Researcher: The target is MOCS2A from Neoheterodontei: MGELVKITVLFFAKSRELVGNKSSELEVKSDVRPTDLLQSIISKHNSLQILSGSLLLSINEDYVDINSEEIVSLKSGDTVAVIPPISGG

The starting nanobody, numbered sequentially: QVQLQESGGGSVQAGGSLRLSCVASGSSFRIYFMDWYRQAPGKQRELVAGISSRGGTIYGDFVKGRFTISRDNAKNTVYLQMDSLKPEDTAVYYCAARVLTPDNDIPLYWGHGTQVTVSS

Structure prediction before any mutation:
Amino acid sequence: MGELVKITVLFFAKSRELVGNKSSELEVKSDVRPTDLLQSIISKHNSLQILSGSLLLSINEDYVDINSEEIVSLKSGDTVAVIPPISGG
Amino acid sequence: QVQLQESGGGSVQAGGSLRLSCVASGSSFRIYFMDWYRQAPGKQRELVAGISSRGGTIYGDFVKGRFTISRDNAKNTVYLQMDSLKPEDTAVYYCAARVLTPDNDIPLYWGHGTQVTVSS
């Protein structure tokens, strides 16, 4: 059984412009690879696809290596930030 | 409100090492995400490395294990250890600080930059 948790996704800079909102809510599996988490976010917010490969990710104010194969554990109420690099506008 | 000052740049031959420092003045260093960016002539600034308020680190793809970012909250300082330097690493390196909040765009503070020159 894949447990679903409700997270808040925050958008900054170019990602905020592309999504048109400062935040959104998303239900995701509680145990995910960072790359799968990012793909879930992009799937809900297709406009972010143009930044794919350059986006930075943080969970609860901690940077996460998107290329890590380690599973992250999420819980409802967690905050995930989608952060474009500053000069990667 | 926050001022950033880089140091440790200079000239080195390929294969050499440099350690950059960025000292922050102002309040609340512990909550900032601290990043290093670089800009070579004719190119846009690009992310080199970042370290979050909680210590997680990220690196630009070109780093390939050659650089290490770290922070010392007691000294309000972030470091970039650069090893195995290549001529392509020649650039002005900038320290940047930001806070990620849900309410507004990130307040972004930049240092003045420190030159790194790697000769072949």

Modeller: All structures and effects here are computed predictions, not measurements, and may not reflect real binding.

Researcher: What's the likely effect of I58F/R98W on the nanobody?

Modeller: Likely a large loss in binding. Binder I58, in CDR2, lies against target L56 and Y63, while R98, in CDR3, hydrogen-bonds to that tyrosine. Two aromatics may crowd it, but the variant has no reliable placement to confirm this.

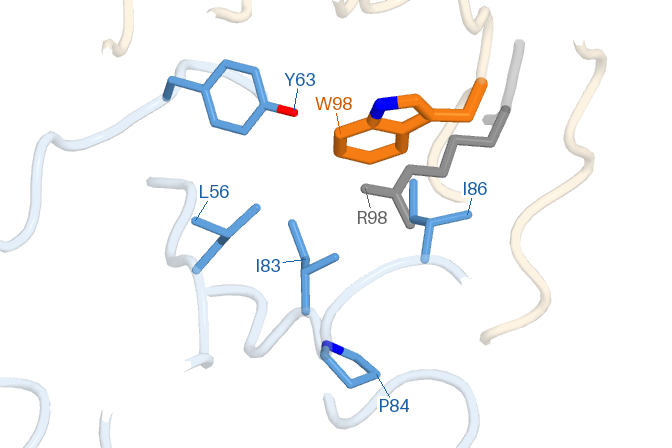
R98W beside target Y63, I83 and I86, with the old side chain gray, the new orange and target residues blue. Each close-up shows one of several predicted models, with close polar atoms joined by dashes; a bond that most other predictions lack is treated as absent in the text.

Researcher: Does S53D/R98P reduce affinity?

Modeller: Yes, predicted affinity decreases. Binder S53 gives up its hydrogen bond to target E61's backbone, and proline cannot replace R98's bond to target Y63. Binder R54 gains a salt bridge to E61, apparently too little compensation.

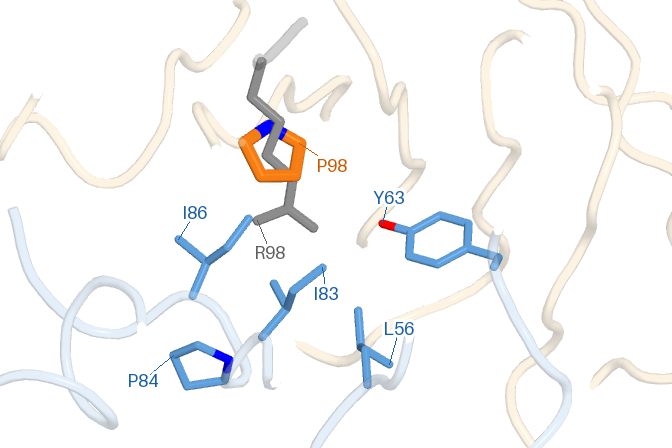
R98P with target Y63, I83 and I86.

Researcher: Is D35S/G56N/I58R predicted to be the better binder?

Modeller: No, predicted far worse, with no dependable pose. Binder D35, in CDR1, normally hydrogen-bonds to target Y63, and the backbone of binder G56 to target D62. Either bond could suffer, as could I58's hydrophobic packing.

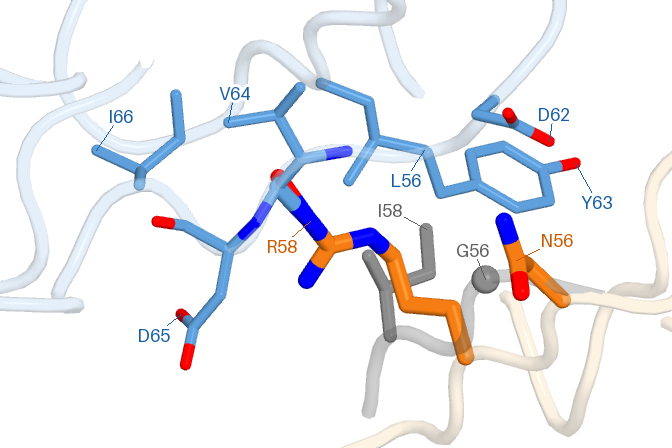
I58R and G56N near target L56, D62 and Y63.

Researcher: Does D35H/G56N/D103W make the association less stable?

Modeller: Yes, it is predicted to be much less stable, and the docking is uncertain. Besides altering binder positions 35 and 56 again, this puts a bulky ring at D103, whose backbone bonds to target K22.

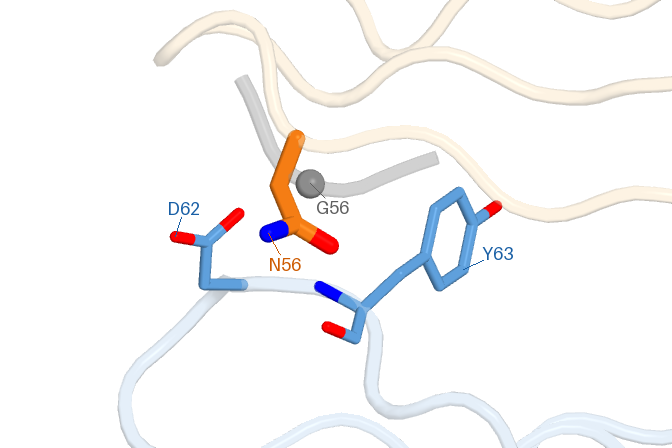
G56N beside target D62 and Y63.

Researcher: Does the nanobody bind better with F33N/I58T/T101I?

Modeller: No, about the same in prediction. Binder F33 touches target S58, E61 and Y63; asparagine keeps only Y63. Threonine at binder 58, branched like isoleucine, retains the packing and adds target D65, while position 101 stays peripheral. Gains and losses may cancel, so the starting sequence remains the working design.

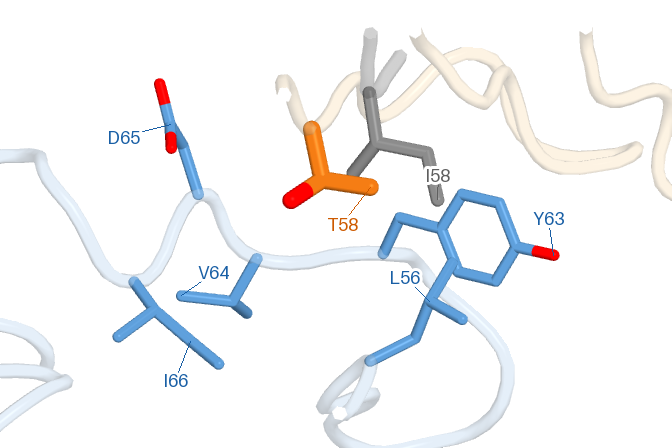
I58T among target L56, Y63 and D65.

Researcher: Classify the effect of F33I/R98I/P102M on binding.

Modeller: Decreased, as modelled. Binder I33 reaches only target Y63, I98 cannot hydrogen-bond to that tyrosine, and M102 merely brushes target L10, where proline rested. The thinner contact at all three sites probably explains it.

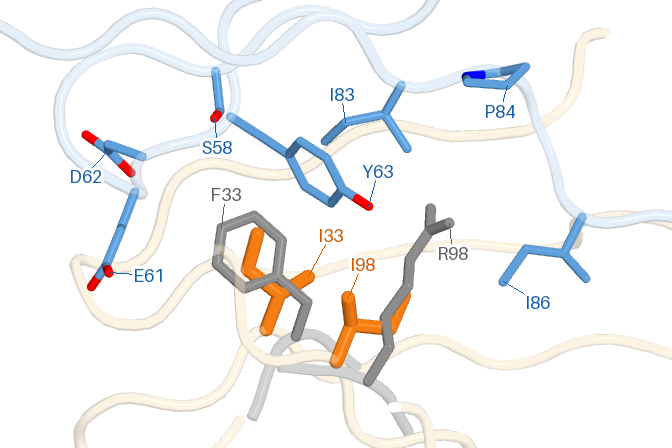
F33I and R98I near target S58, E61, Y63 and I86.

Researcher: What's the likely effect of R54G/L108T?

Modeller: Likely a gain in binding, and both changes enter the working design. Binder R54 bonds to target N60's backbone and leans on E61 and D62. Glycine instead bonds backbone to backbone with E61, and neighbouring G55 gains a bond to D62, suggesting a snugger CDR2 turn. Binder T108 keeps leucine's contact with target I86. Neither change is tested alone.

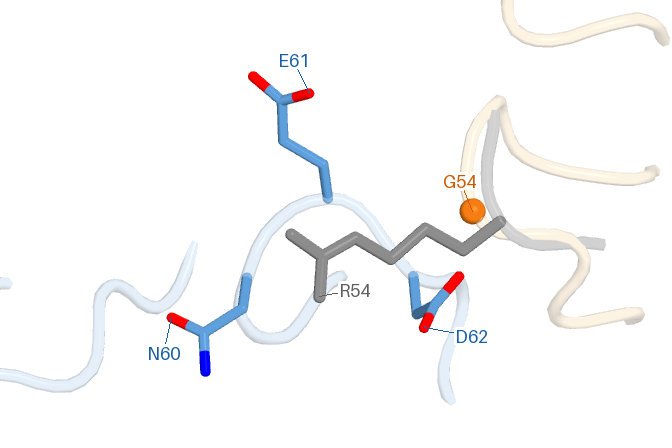
R54G beside target N60, E61 and D62.

Researcher: Does D35T/I58L/D105E reduce affinity?

Modeller: Yes, predicted affinity falls sharply, leaving no trustworthy pose. These modest substitutions touch binder D35's bond to target Y63, I58's packing and D105's salt bridge with target R16. The contacts don't reveal which matters.

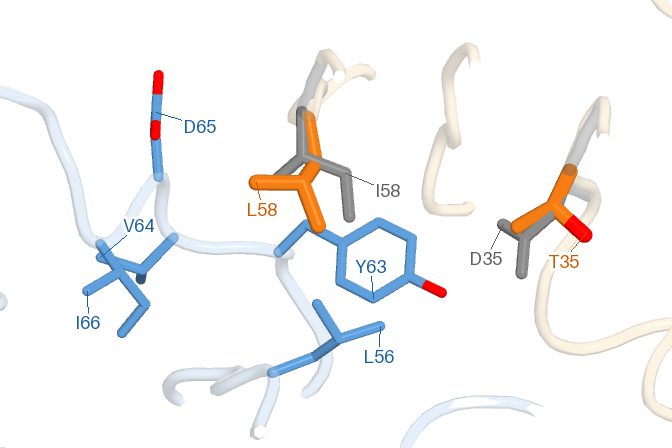
I58L and D35T, overlaid on the earlier design's pose, near target L56 and Y63.

Researcher: Is F33H/G50P/I51L predicted to be the better binder?

Modeller: No, predicted far worse, without a settled placement. Binder G50 and I51 only graze target Y63, so proline may be distorting the strand leading into CDR2. Histidine also makes the ring at binder 33 more polar.

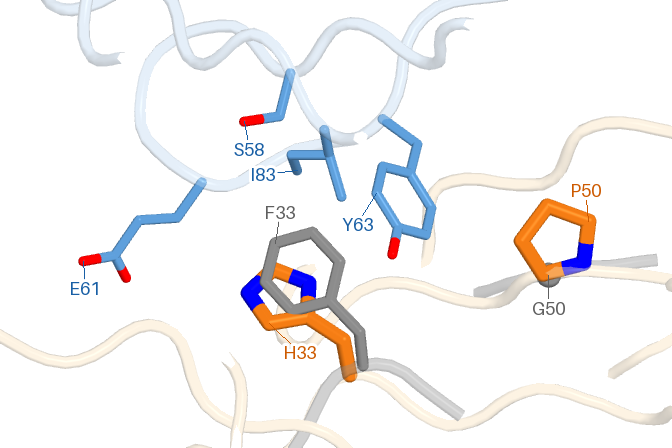
F33H and G50P near target S58, E61 and Y63.

Researcher: Does I51F/G56H/L100W make the association less stable?

Modeller: Yes, much less stable in prediction, with no convincing complex. All three add bulk: binder 51 near target Y63, 56 beside target D62, and 100 where leucine sits on target F12 and I83. Crowding is plausible but unconfirmed.

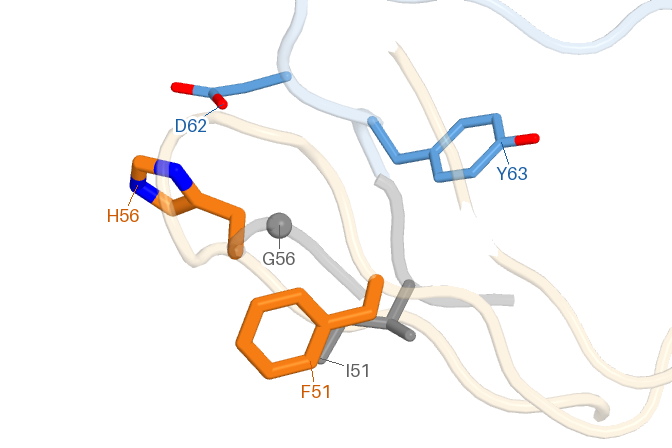
G56H and I51F beside target D62 and Y63.

Researcher: Does the nanobody bind better with S52R/G54K/I58W?

Modeller: No, it is predicted to bind far worse and docks unreliably. Binder S52 hydrogen-bonds to target D62 and the backbones of E61 and Y63. Positive charge might seem suited to this acidic loop, but long side chains at 52 and 54 may prevent close approach, as may tryptophan at 58.

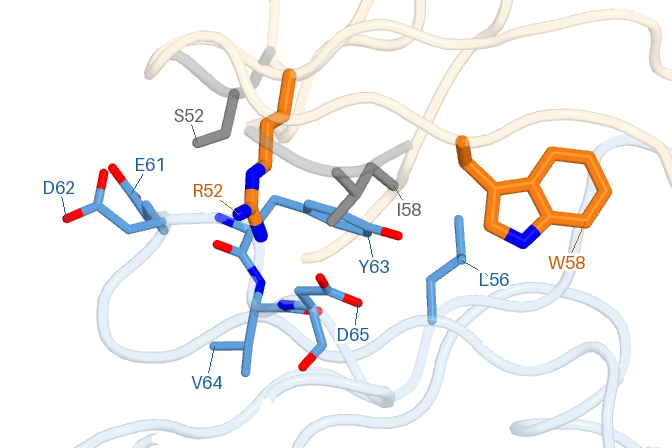
S52R and I58W near target L56, E61, D62 and Y63.

Researcher: Classify the effect of G54I/G56Y on binding.

Modeller: Greatly decreased, as modelled, with no clear pose. These binder glycines bond through their backbones to target E61 and D62. Every variant replacing G56 fares this badly, though always with other changes, suggesting the turn needs glycine's small size or flexibility.

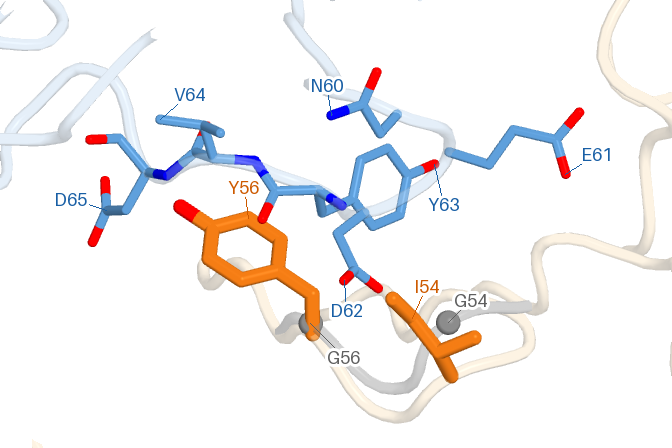
G56Y and G54I, overlaid on the earlier design's pose, beside target E61 and D62.

Researcher: What's the likely effect of S28D/F33Y?

Modeller: Likely a gain in binding, so both are carried forward. Binder Y33 preserves phenylalanine's packing, adds target I83 and hydrogen-bonds to target S58 and E61. A ring with a polar tip suits this mixed surface. Binder 28 has no steady contact before or after, making tyrosine the likelier contributor, though it isn't isolated.

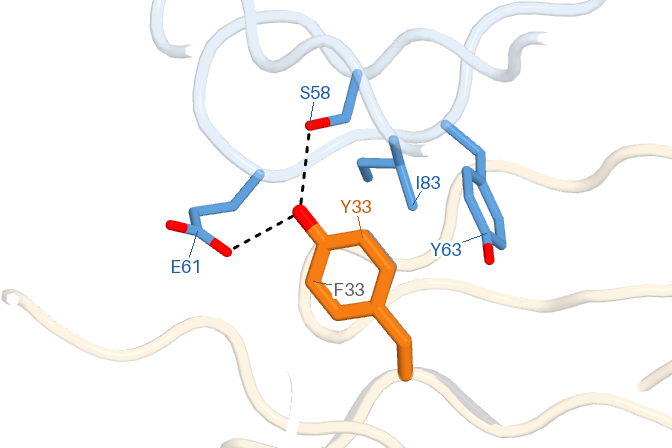
F33Y among target S58, E61, Y63 and I83.

Researcher: Does L100F/P102D/P107I reduce affinity?

Modeller: No, predicted affinity increases, and all three join the working design. Binder F100 covers target F12 and I83 as leucine does, perhaps more fully. D102 turns a glancing contact with target K22 into a hydrogen bond from the binder's backbone, while position 107 still makes no lasting contact. The set prevails despite Y33 losing its bond to target E61.

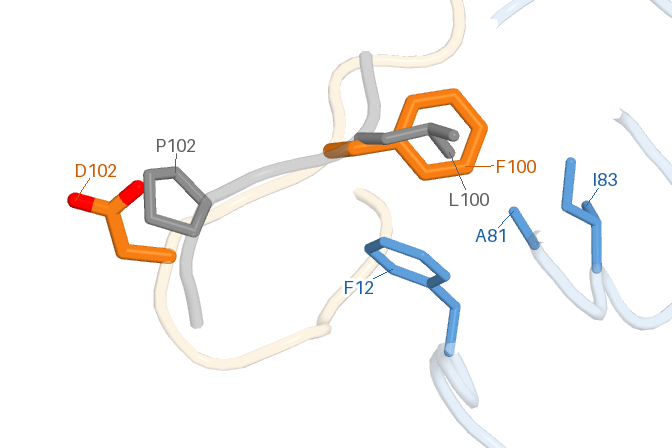
L100F with target F12, A81 and I83.

Researcher: Is S52G/F100L predicted to be the better binder?

Modeller: No, predicted worse. Glycine loses binder S52's bonds to the backbones of target E61 and Y63, and neighbours S53 and G54 lose theirs to E61. Binder L100 now misses target I83. A new salt bridge from binder R30 to E61 apparently cannot compensate.

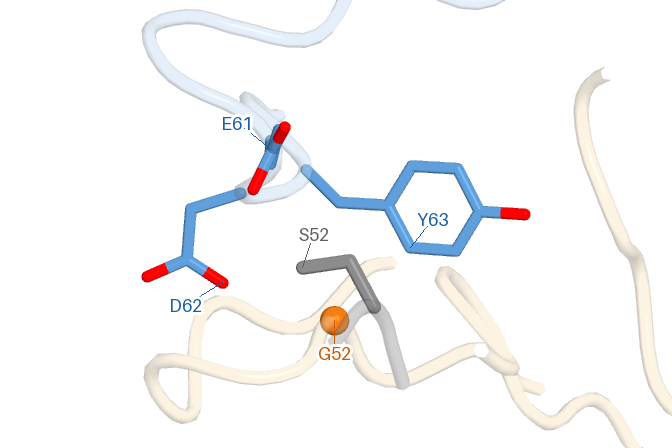
S52G beside target E61, D62 and Y63.

Researcher: Does D35Y/I58R make the association less stable?

Modeller: Yes, it is predicted to be less stable. Binder Y35 keeps the hydrogen bond to target Y63 and adds packing on it and I86, while R58 still touches target L56 and Y63. These contacts don't explain the loss, though placing a charge against hydrophobic surface may cost something.

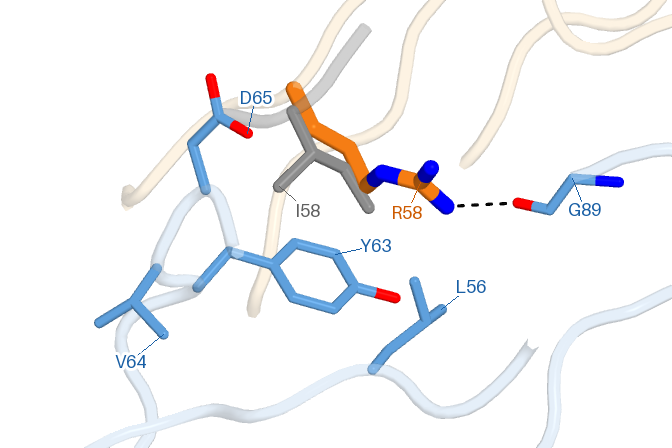
I58R among target L56, Y63 and D65.

Researcher: Does the nanobody bind better with G50Q/I51H/D105E?

Modeller: No, worse in prediction. Binder E105 preserves the salt bridge with target R16, and H51 stays marginal. Q50 now presses on target Y63, while binder D35 loses its bond there and I58 leaves target L56. Glutamine may be taking up space that glycine leaves free.

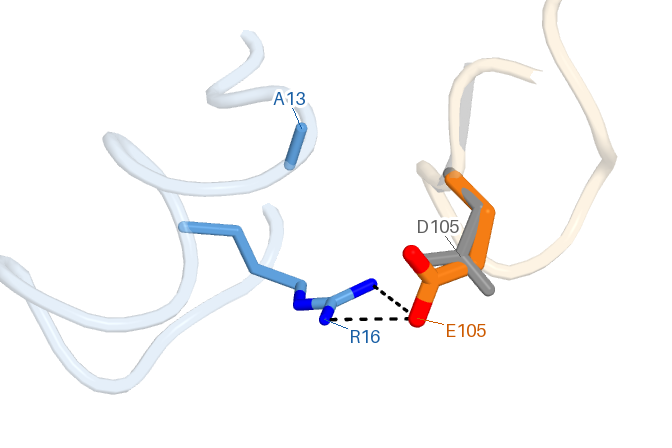
D105E beside target A13 and R16.

Researcher: Classify the effect of I58F/R98W on binding in the current working design.

Modeller: Decreased, as modelled, though less severely than in the first round. Binder F58 adds target D65. W98 trades arginine's bond to target P84's backbone for one to Y63 and packs more widely. However, binder Y33 loses target I83, and S52 and S53 lose their bonds to target E61, so the bulk may displace neighbours.

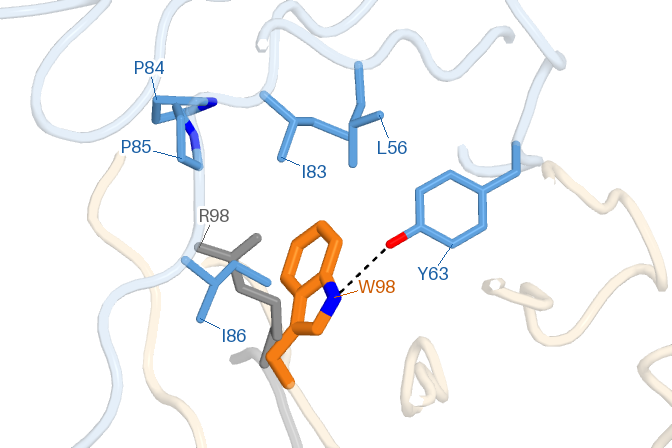
R98W among target Y63, I83, P84 and I86.

Researcher: Which design is best overall?

Modeller: The one carrying S28D/F33Y/R54G/L100F/P102D/P107I/L108T, predicted to bind far better than the start, with a confidently modelled interface: QVQLQESGGGSVQAGGSLRLSCVASGSDFRIYYMDWYRQAPGKQRELVAGISSGGGTIYGDFVKGRFTISRDNAKNTVYLQMDSLKPEDTAVYYCAARVFTDDNDIITYWGHGTQVTVSS

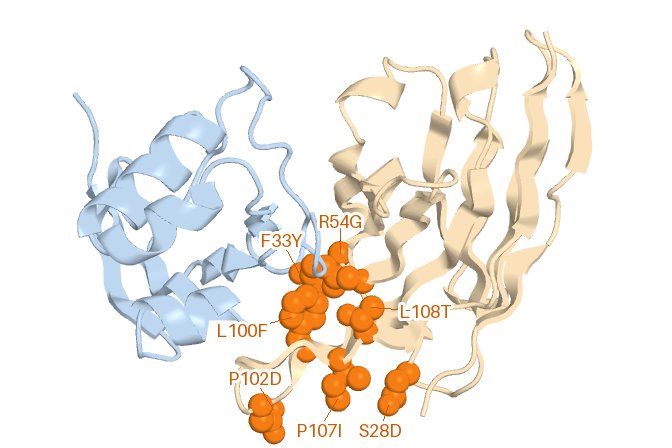
The final complex, with the target pale blue, the binder pale orange and side chains differing from the start as orange spheres.

Researcher: What does this target want from a binder?

Modeller: The predictions favor surrounding target Y63 with binder tyrosine at 33, aspartate at 35 and a compact branched residue at 58. Target E61 and D62 suit a close CDR2 turn, with serines at 52 and 53 and glycines from 54 to 56.

They also favor hydrophobic cover, from binder F100 on target F12 and I83, I106 on F12, and framework Y37 and W110 on target I86. Binder R98 bonds to target P84's backbone, while residues 102 to 105 make polar contacts around target R16 and K22, including D105's salt bridge.

They disfavor enlarging binder 50, 52 or 56, putting large rings or positive charge at 58, and replacing D35 or R98. Since every round combines changes, these preferences for individual positions remain inferences.